Nanobody substitutions against a PqqD family protein

The target is a PqqD family protein from a Candidatus Competibacteraceae bacterium.

Target sequence: MNAVYKRQDRVVTREIAGEVLLVPIHGDVADMNYLFMLNPVSAHIWQRLDGATPVSAIVESVCETFEVDPTQAEQDTSAFLDDLLSSNLLTRVEP

Starting nanobody, numbered sequentially along the chain: QVQLQESGGGLVQAGGSLRLSCAAAGRTSSINEVGWFRQAPGKEREFVGTMISADGSTYYADSVKGRFIISRDNAKNTVYLQMNSLKPEDTAVYYCAAKVILRSGELSIIYWGQGTQVTVSS

Modelled complex:
Amino acid sequence: MNAVYKRQDRVVTREIAGEVLLVPIHGDVADMNYLFMLNPVSAHIWQRLDGATPVSAIVESVCETFEVDPTQAEQDTSAFLDDLLSSNLLTRVEP
Amino acid sequence: QVQLQESGGGLVQAGGSLRLSCAAAGRTSSINEVGWFRQAPGKEREFVGTMISADGSTYYADSVKGRFIISRDNAKNTVYLQMNSLKPEDTAVYYCAAKVILRSGELSIIYWGQGTQVTVSS
């Protein structure tokens, strides 16, 4: 899968006590009613959603960094990207 | 979406008891976990305890273990925090939070209530 994605600009990333949190911003103010929480693998993926790195390279990086099965890593990454898209945290970069 | 409303806070003497309520509205069937946090002035928000929605299992911070009890009433979509043997150190704004784990299992949404003040006098 050669698709490329980019994190939405309307999201602030915070790391607190080893936890990675995504805080949505509505207009000029952070929304204090909810936030998103990432585990270490999904945080690794999130950091690489930079508008230039294809999904296949991200999956490869997951396999290299975390001792996980490549087929499982691809499935988990794909499901995570779908959740990010449905939550308006991600955009697809068009060729 | 999930909306949470805390109630039951107030002023109580040390050694006393108080019960907080967290009423949930909206997509309540999607909630995986409801927990309680507290924040004293000038401190970071700290974990108090939580209940797993699927089986009702509870977990507590060491500082409240044995004194605080989480329970629920599913018909009312409400989770309770029973606080016994209260100490001045328990003075804080108490927040409930609902965790919704999304399909991937890799992304969670944490919804917060507005908080309710608990003040324990000496």

All structures and binding effects here are computed predictions, and none has been measured.

The first step is I110K in the binder's CDR3 loop, where Ile110 packs against target Leu35 and shares a backbone hydrogen bond with it. The variant is predicted to bind about as strongly, so the starting design remains the running best; only gains are carried forward. Lysine keeps the bond and leans on target Met37 instead, which may offset the lost packing.

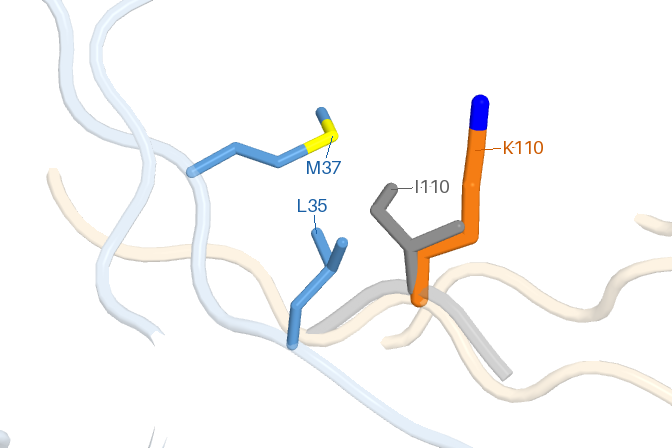
I110K beside target Leu35 and Met37, with the old side chain gray, the new one orange and target residues blue. In every panel, a dashed line is a polar contact in that particular model; the description keeps to bonds found in a majority of the models.

R103H replaces a CDR3 arginine whose backbone hydrogen-bonds to target Asp83. It appears to have little effect on predicted binding. Histidine retains the bond, suggesting that the arginine side chain adds little.

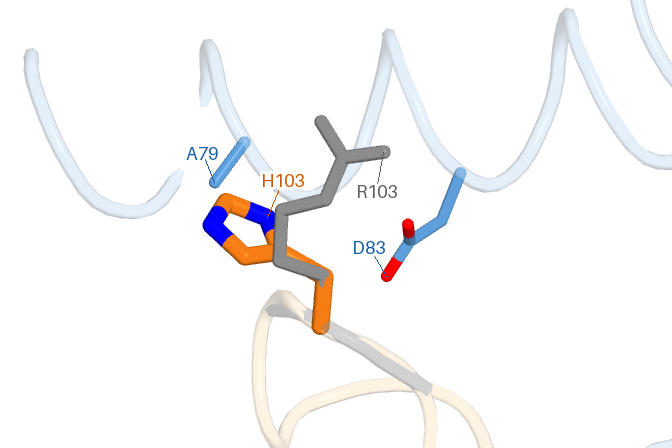
R103H beside target Ala79 and Asp83.

L102R changes a CDR3 leucine that rests against Asp83 on a target helix. As modelled, it is a loss for binding. The variant has no reliable pose; a long, charged side chain may be a poor match for the space leucine fills.

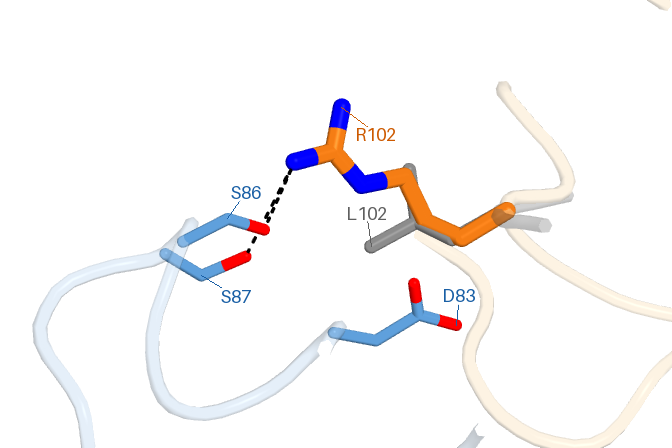
L102R with target Asp83, Ser86 and Ser87.

R103P returns to the arginine bonded through its backbone to target Asp83. The prediction for R103P: much improved affinity, making this the running best. Proline loses the bond and only grazes Asp83, so contacts do not explain the gain. Its ring may hold the loop in a shape suited to binding.

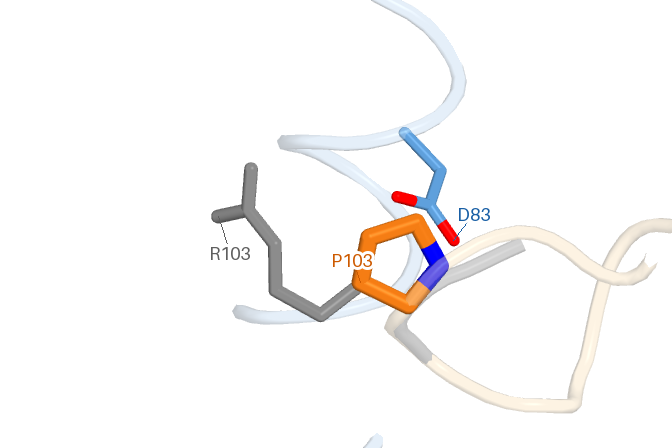
R103P next to target Asp83.

With Pro103 now in the binder, I110Y replaces the isoleucine that pairs with and packs against target Leu35. Binding-wise, the variant is predicted to be severely impaired. Its placement is uncertain. Since flexible lysine is tolerated in the starting design, the trouble may be the rigid bulk of a ring.

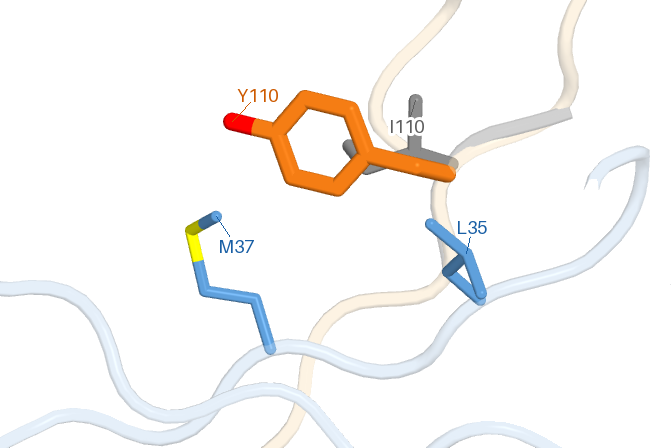
I110Y with target Leu35 and Met37.

I109Y alters the neighboring CDR3 isoleucine, which lies against Tyr34 and Phe36 on a target strand. The variant is expected to bind far less strongly than the running best. No dependable pose emerges; tyrosine may not fit where the compact isoleucine meets those rings.

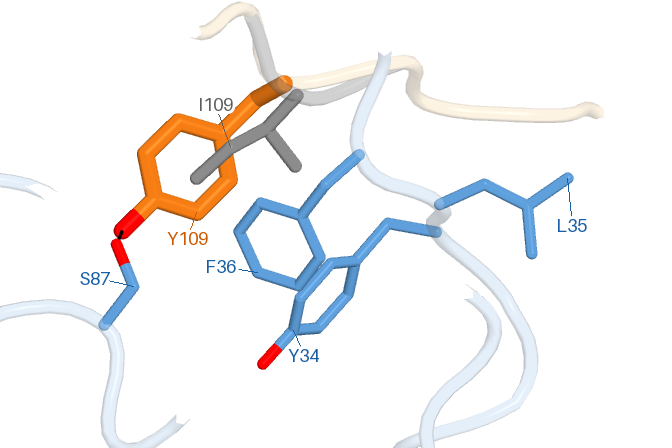
I109Y near target Tyr34, Leu35, Phe36 and Ser87.

L107E swaps the CDR3 leucine nestled among target Phe36, Leu38, Phe80 and Asp83. It appears to impair predicted binding greatly. The new contacts are unresolved, but burying a carboxylate in a mostly hydrophobic pocket, beside an aspartate, is probably costly.

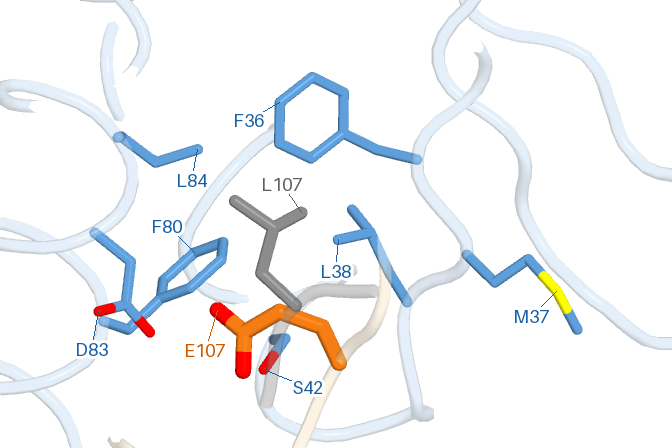
L107E among target Phe36, Leu38, Phe80, Asp83 and Leu84.

I109W puts tryptophan in place of the isoleucine touching target Tyr34 and Phe36. By prediction, it is a large loss for binding. Tryptophan reaches target Pro24, Asn33, Tyr34, Leu35 and Ser87, hydrogen-bonding to the last, but leaves Phe36. Binder Ser108 loses its backbone bond to target Met37. Binder Glu106 trades its backbone bond to target Ser42 for a side-chain one and moves away from target Asp76. The bulky ring seems to push the loop out of position, outweighing the added contacts.

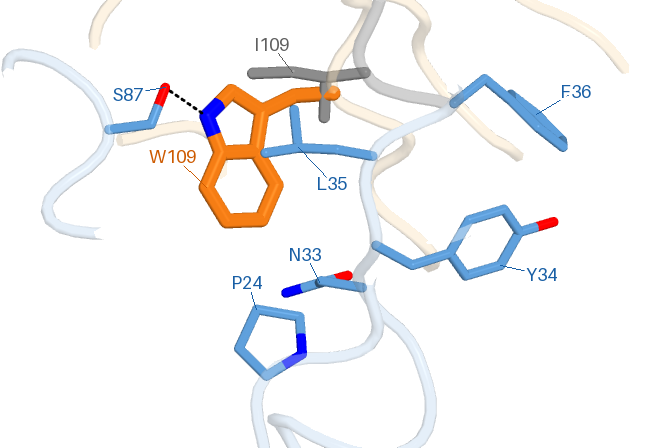
I109W with target Pro24, Asn33, Tyr34, Leu35, Phe36 and Ser87.

L102H exchanges the leucine lying against target Asp83. The computed result for L102H: sharply weakened affinity. The binder cannot be placed with confidence. Like arginine, histidine differs from leucine in both shape and polarity, and either could matter.

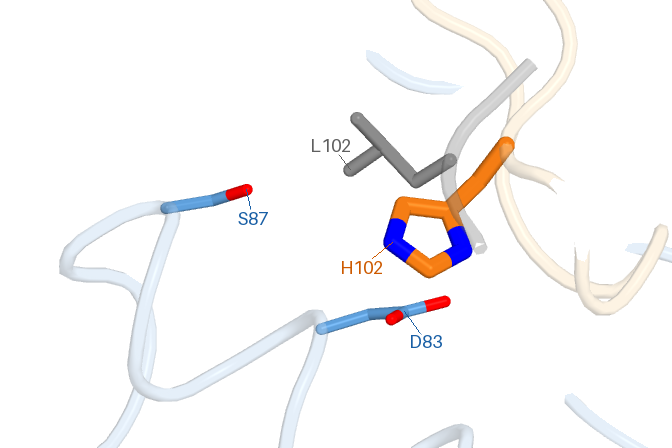
L102H beside target Asp83 and Ser87.

The next step is S104R in CDR3, where serine sits against target Ala79 and Phe80 and hydrogen-bonds to target Asp83 through both backbone and side chain. In terms of predicted binding, the variant is badly impaired. It yields no trustworthy pose. Arginine could in principle pair with the aspartate, but it is probably too large for a site so close to the helix.

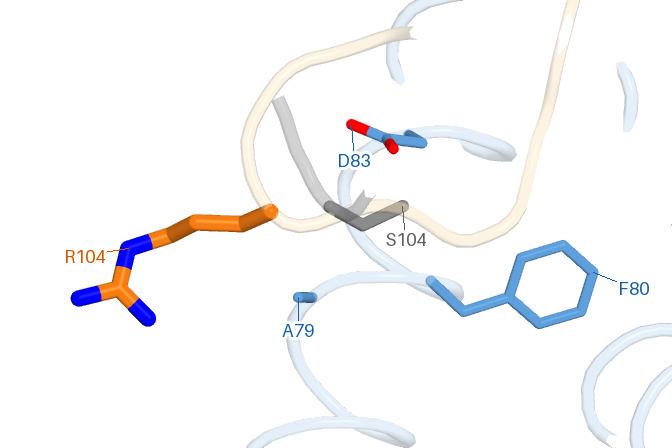
S104R with target Ala79, Phe80 and Asp83.

G105S adds a side chain to a CDR3 glycine that just brushes target Asn39 and Asp83. The variant is predicted to bind much less strongly. Serine keeps only the faint contact with Asn39, a change too small to explain the result. The loop may need backbone angles that glycine adopts more easily.

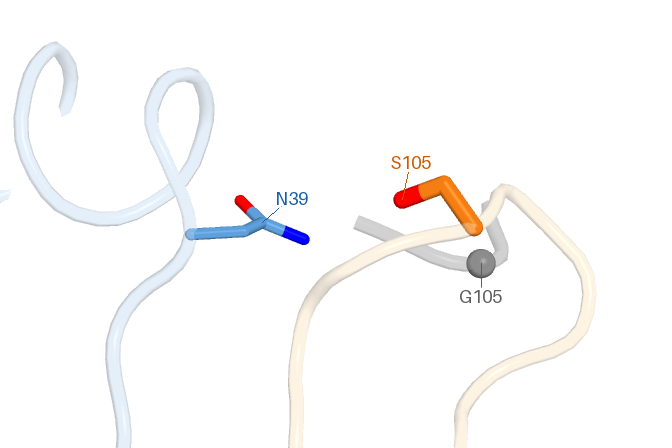
G105S near target Asn39, with the old binder laid onto the new pose.

S104D replaces the serine that touches target Ala79 and Phe80 and bonds to target Asp83. In the prediction, it appears to impair binding heavily. No clear pose results. Aspartate lacks serine's hydroxyl donor and probably repels Asp83; together with S104R, this suggests a need for a small, neutral hydrogen-bond donor.

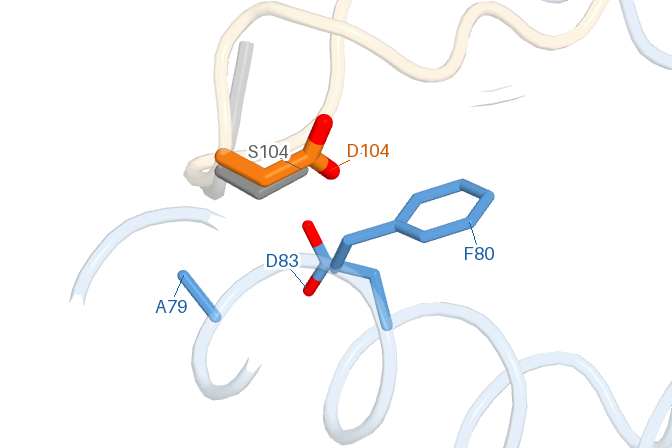
S104D with target Ala79, Phe80 and Asp83.

I109L moves the branch point of the side chain resting on target Tyr34 and Phe36. As computed, it is a major loss for binding. Leucine touches the same residues, so the contacts offer no explanation. With both aromatic replacements also faring poorly, isoleucine's exact shape and preference for strand conformations may be what counts.

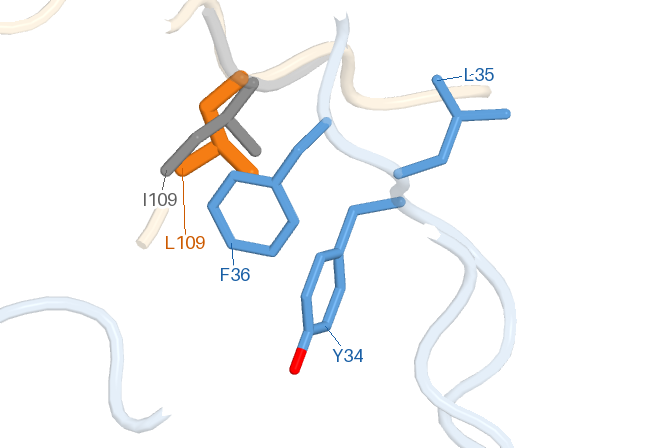
I109L beside target Tyr34, Leu35 and Phe36.

L102I makes the opposite exchange at the leucine against target Asp83. The prediction for L102I: greatly weakened affinity. The variant's own pose is uncertain. Isoleucine is similarly hydrophobic, so leucine's shape is the likelier requirement, consistent with the arginine and histidine results.

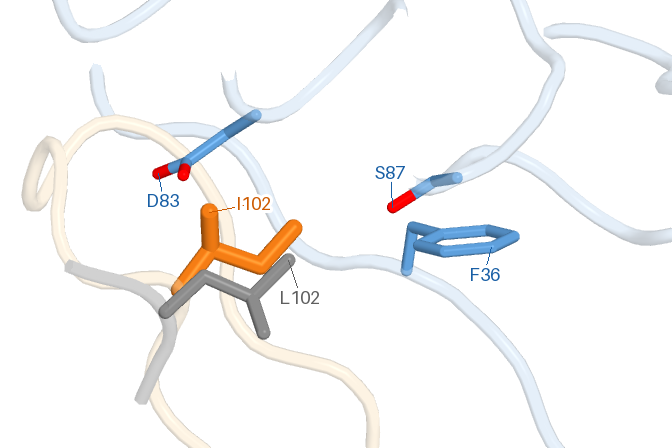
L102I near target Phe36, Asp83 and Ser87, with the variant laid onto the earlier design's pose.

Y111D changes the tyrosine at the end of CDR3, which packs against target Tyr34. Binding-wise, the variant is modelled as strongly impaired. Aspartate still touches Tyr34, and binder Gln1 now does too, but binder Ile110 stops packing against target Leu35. A small, charged group probably cannot replace the aromatic surface supporting this stretch.

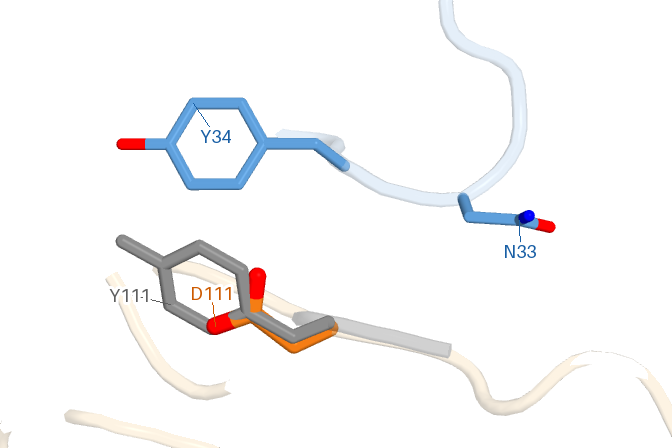
Y111D beside target Asn33 and Tyr34.

E106A shortens a CDR3 glutamate that hydrogen-bonds to target Asn39, makes a backbone bond to target Ser42, touches target Phe80 and lies near the like-charged target Asp76. The variant is expected to bind more strongly and becomes the running best. Alanine keeps the Ser42 and Phe80 contacts while shedding both the Asn39 bond and the charge near Asp76. Relief from repulsion plausibly outweighs the lost bond.

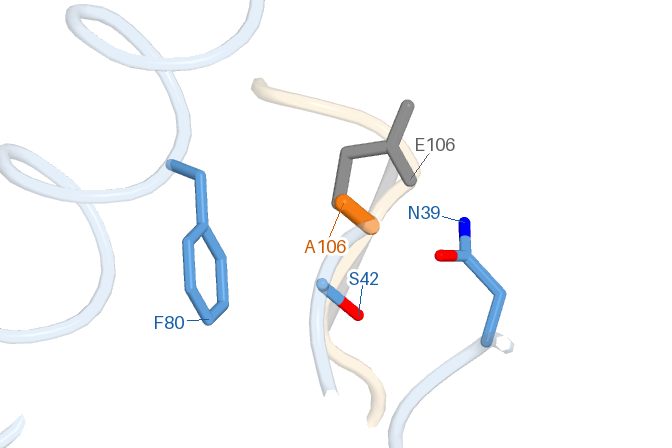
E106A with target Asn39, Ser42 and Phe80.

With Pro103 and Ala106 in the binder, L107H replaces the leucine now surrounded by target Phe36, Leu38, Phe80, Asp83 and Leu84. It appears to impair modelled binding severely. The variant has no convincing pose. As with glutamate, a polar side chain seems ill suited to this largely nonpolar pocket.

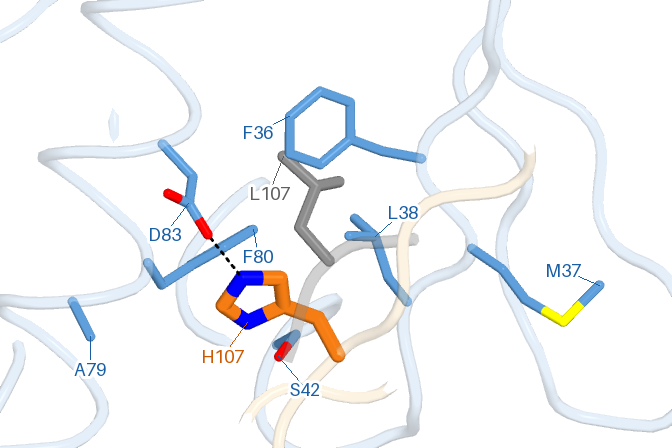
L107H among target Phe36, Leu38, Phe80 and Asp83.

The best design overall carries R103P and E106A. It is predicted to bind far better than the starting nanobody, and its interface is modelled with confidence.

Final sequence: QVQLQESGGGLVQAGGSLRLSCAAAGRTSSINEVGWFRQAPGKEREFVGTMISADGSTYYADSVKGRFIISRDNAKNTVYLQMNSLKPEDTAVYYCAAKVILPSGALSIIYWGQGTQVTVSS

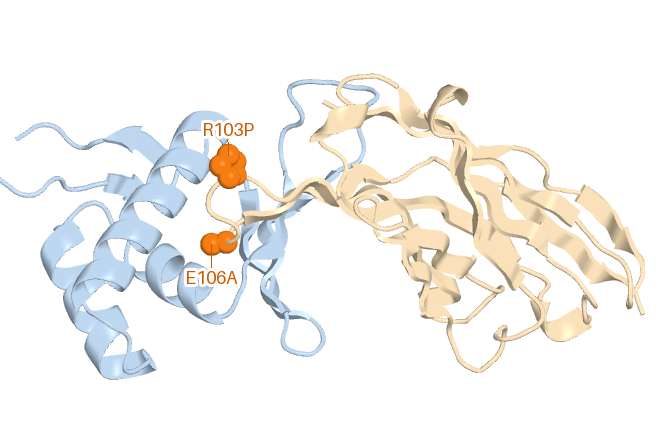
The final complex, with the target pale blue, the binder pale orange and the R103P and E106A side chains as orange spheres.

Against this target, the predictions favor a CDR3 that pairs with a strand while packing against the nearby helices. Binder Ser108, Ile110 and framework Trp112 make backbone hydrogen bonds to target Met37, Leu35 and Asn33, respectively. Along that strand, the favored side chains are isoleucine at binder position 109, against target Tyr34 and Phe36, and tyrosine at 111, while 110 accepts isoleucine or, in the starting design, lysine. Toward the helices, they are leucine at 107 for the hydrophobic pocket, leucine at 102 and serine at 104 for target Asp83, and a small, uncharged alanine at 106. Proline at 103 and glycine at 105 probably serve the loop's shape.

The predictions disfavor polar residues at binder position 107, charged ones at 104, aromatic bulk at 109 or 110, and acids at 106 or 111. Even exchanging leucine and isoleucine at 102 or 109 carries a large predicted cost, so hydrophobicity alone does not seem to be enough there.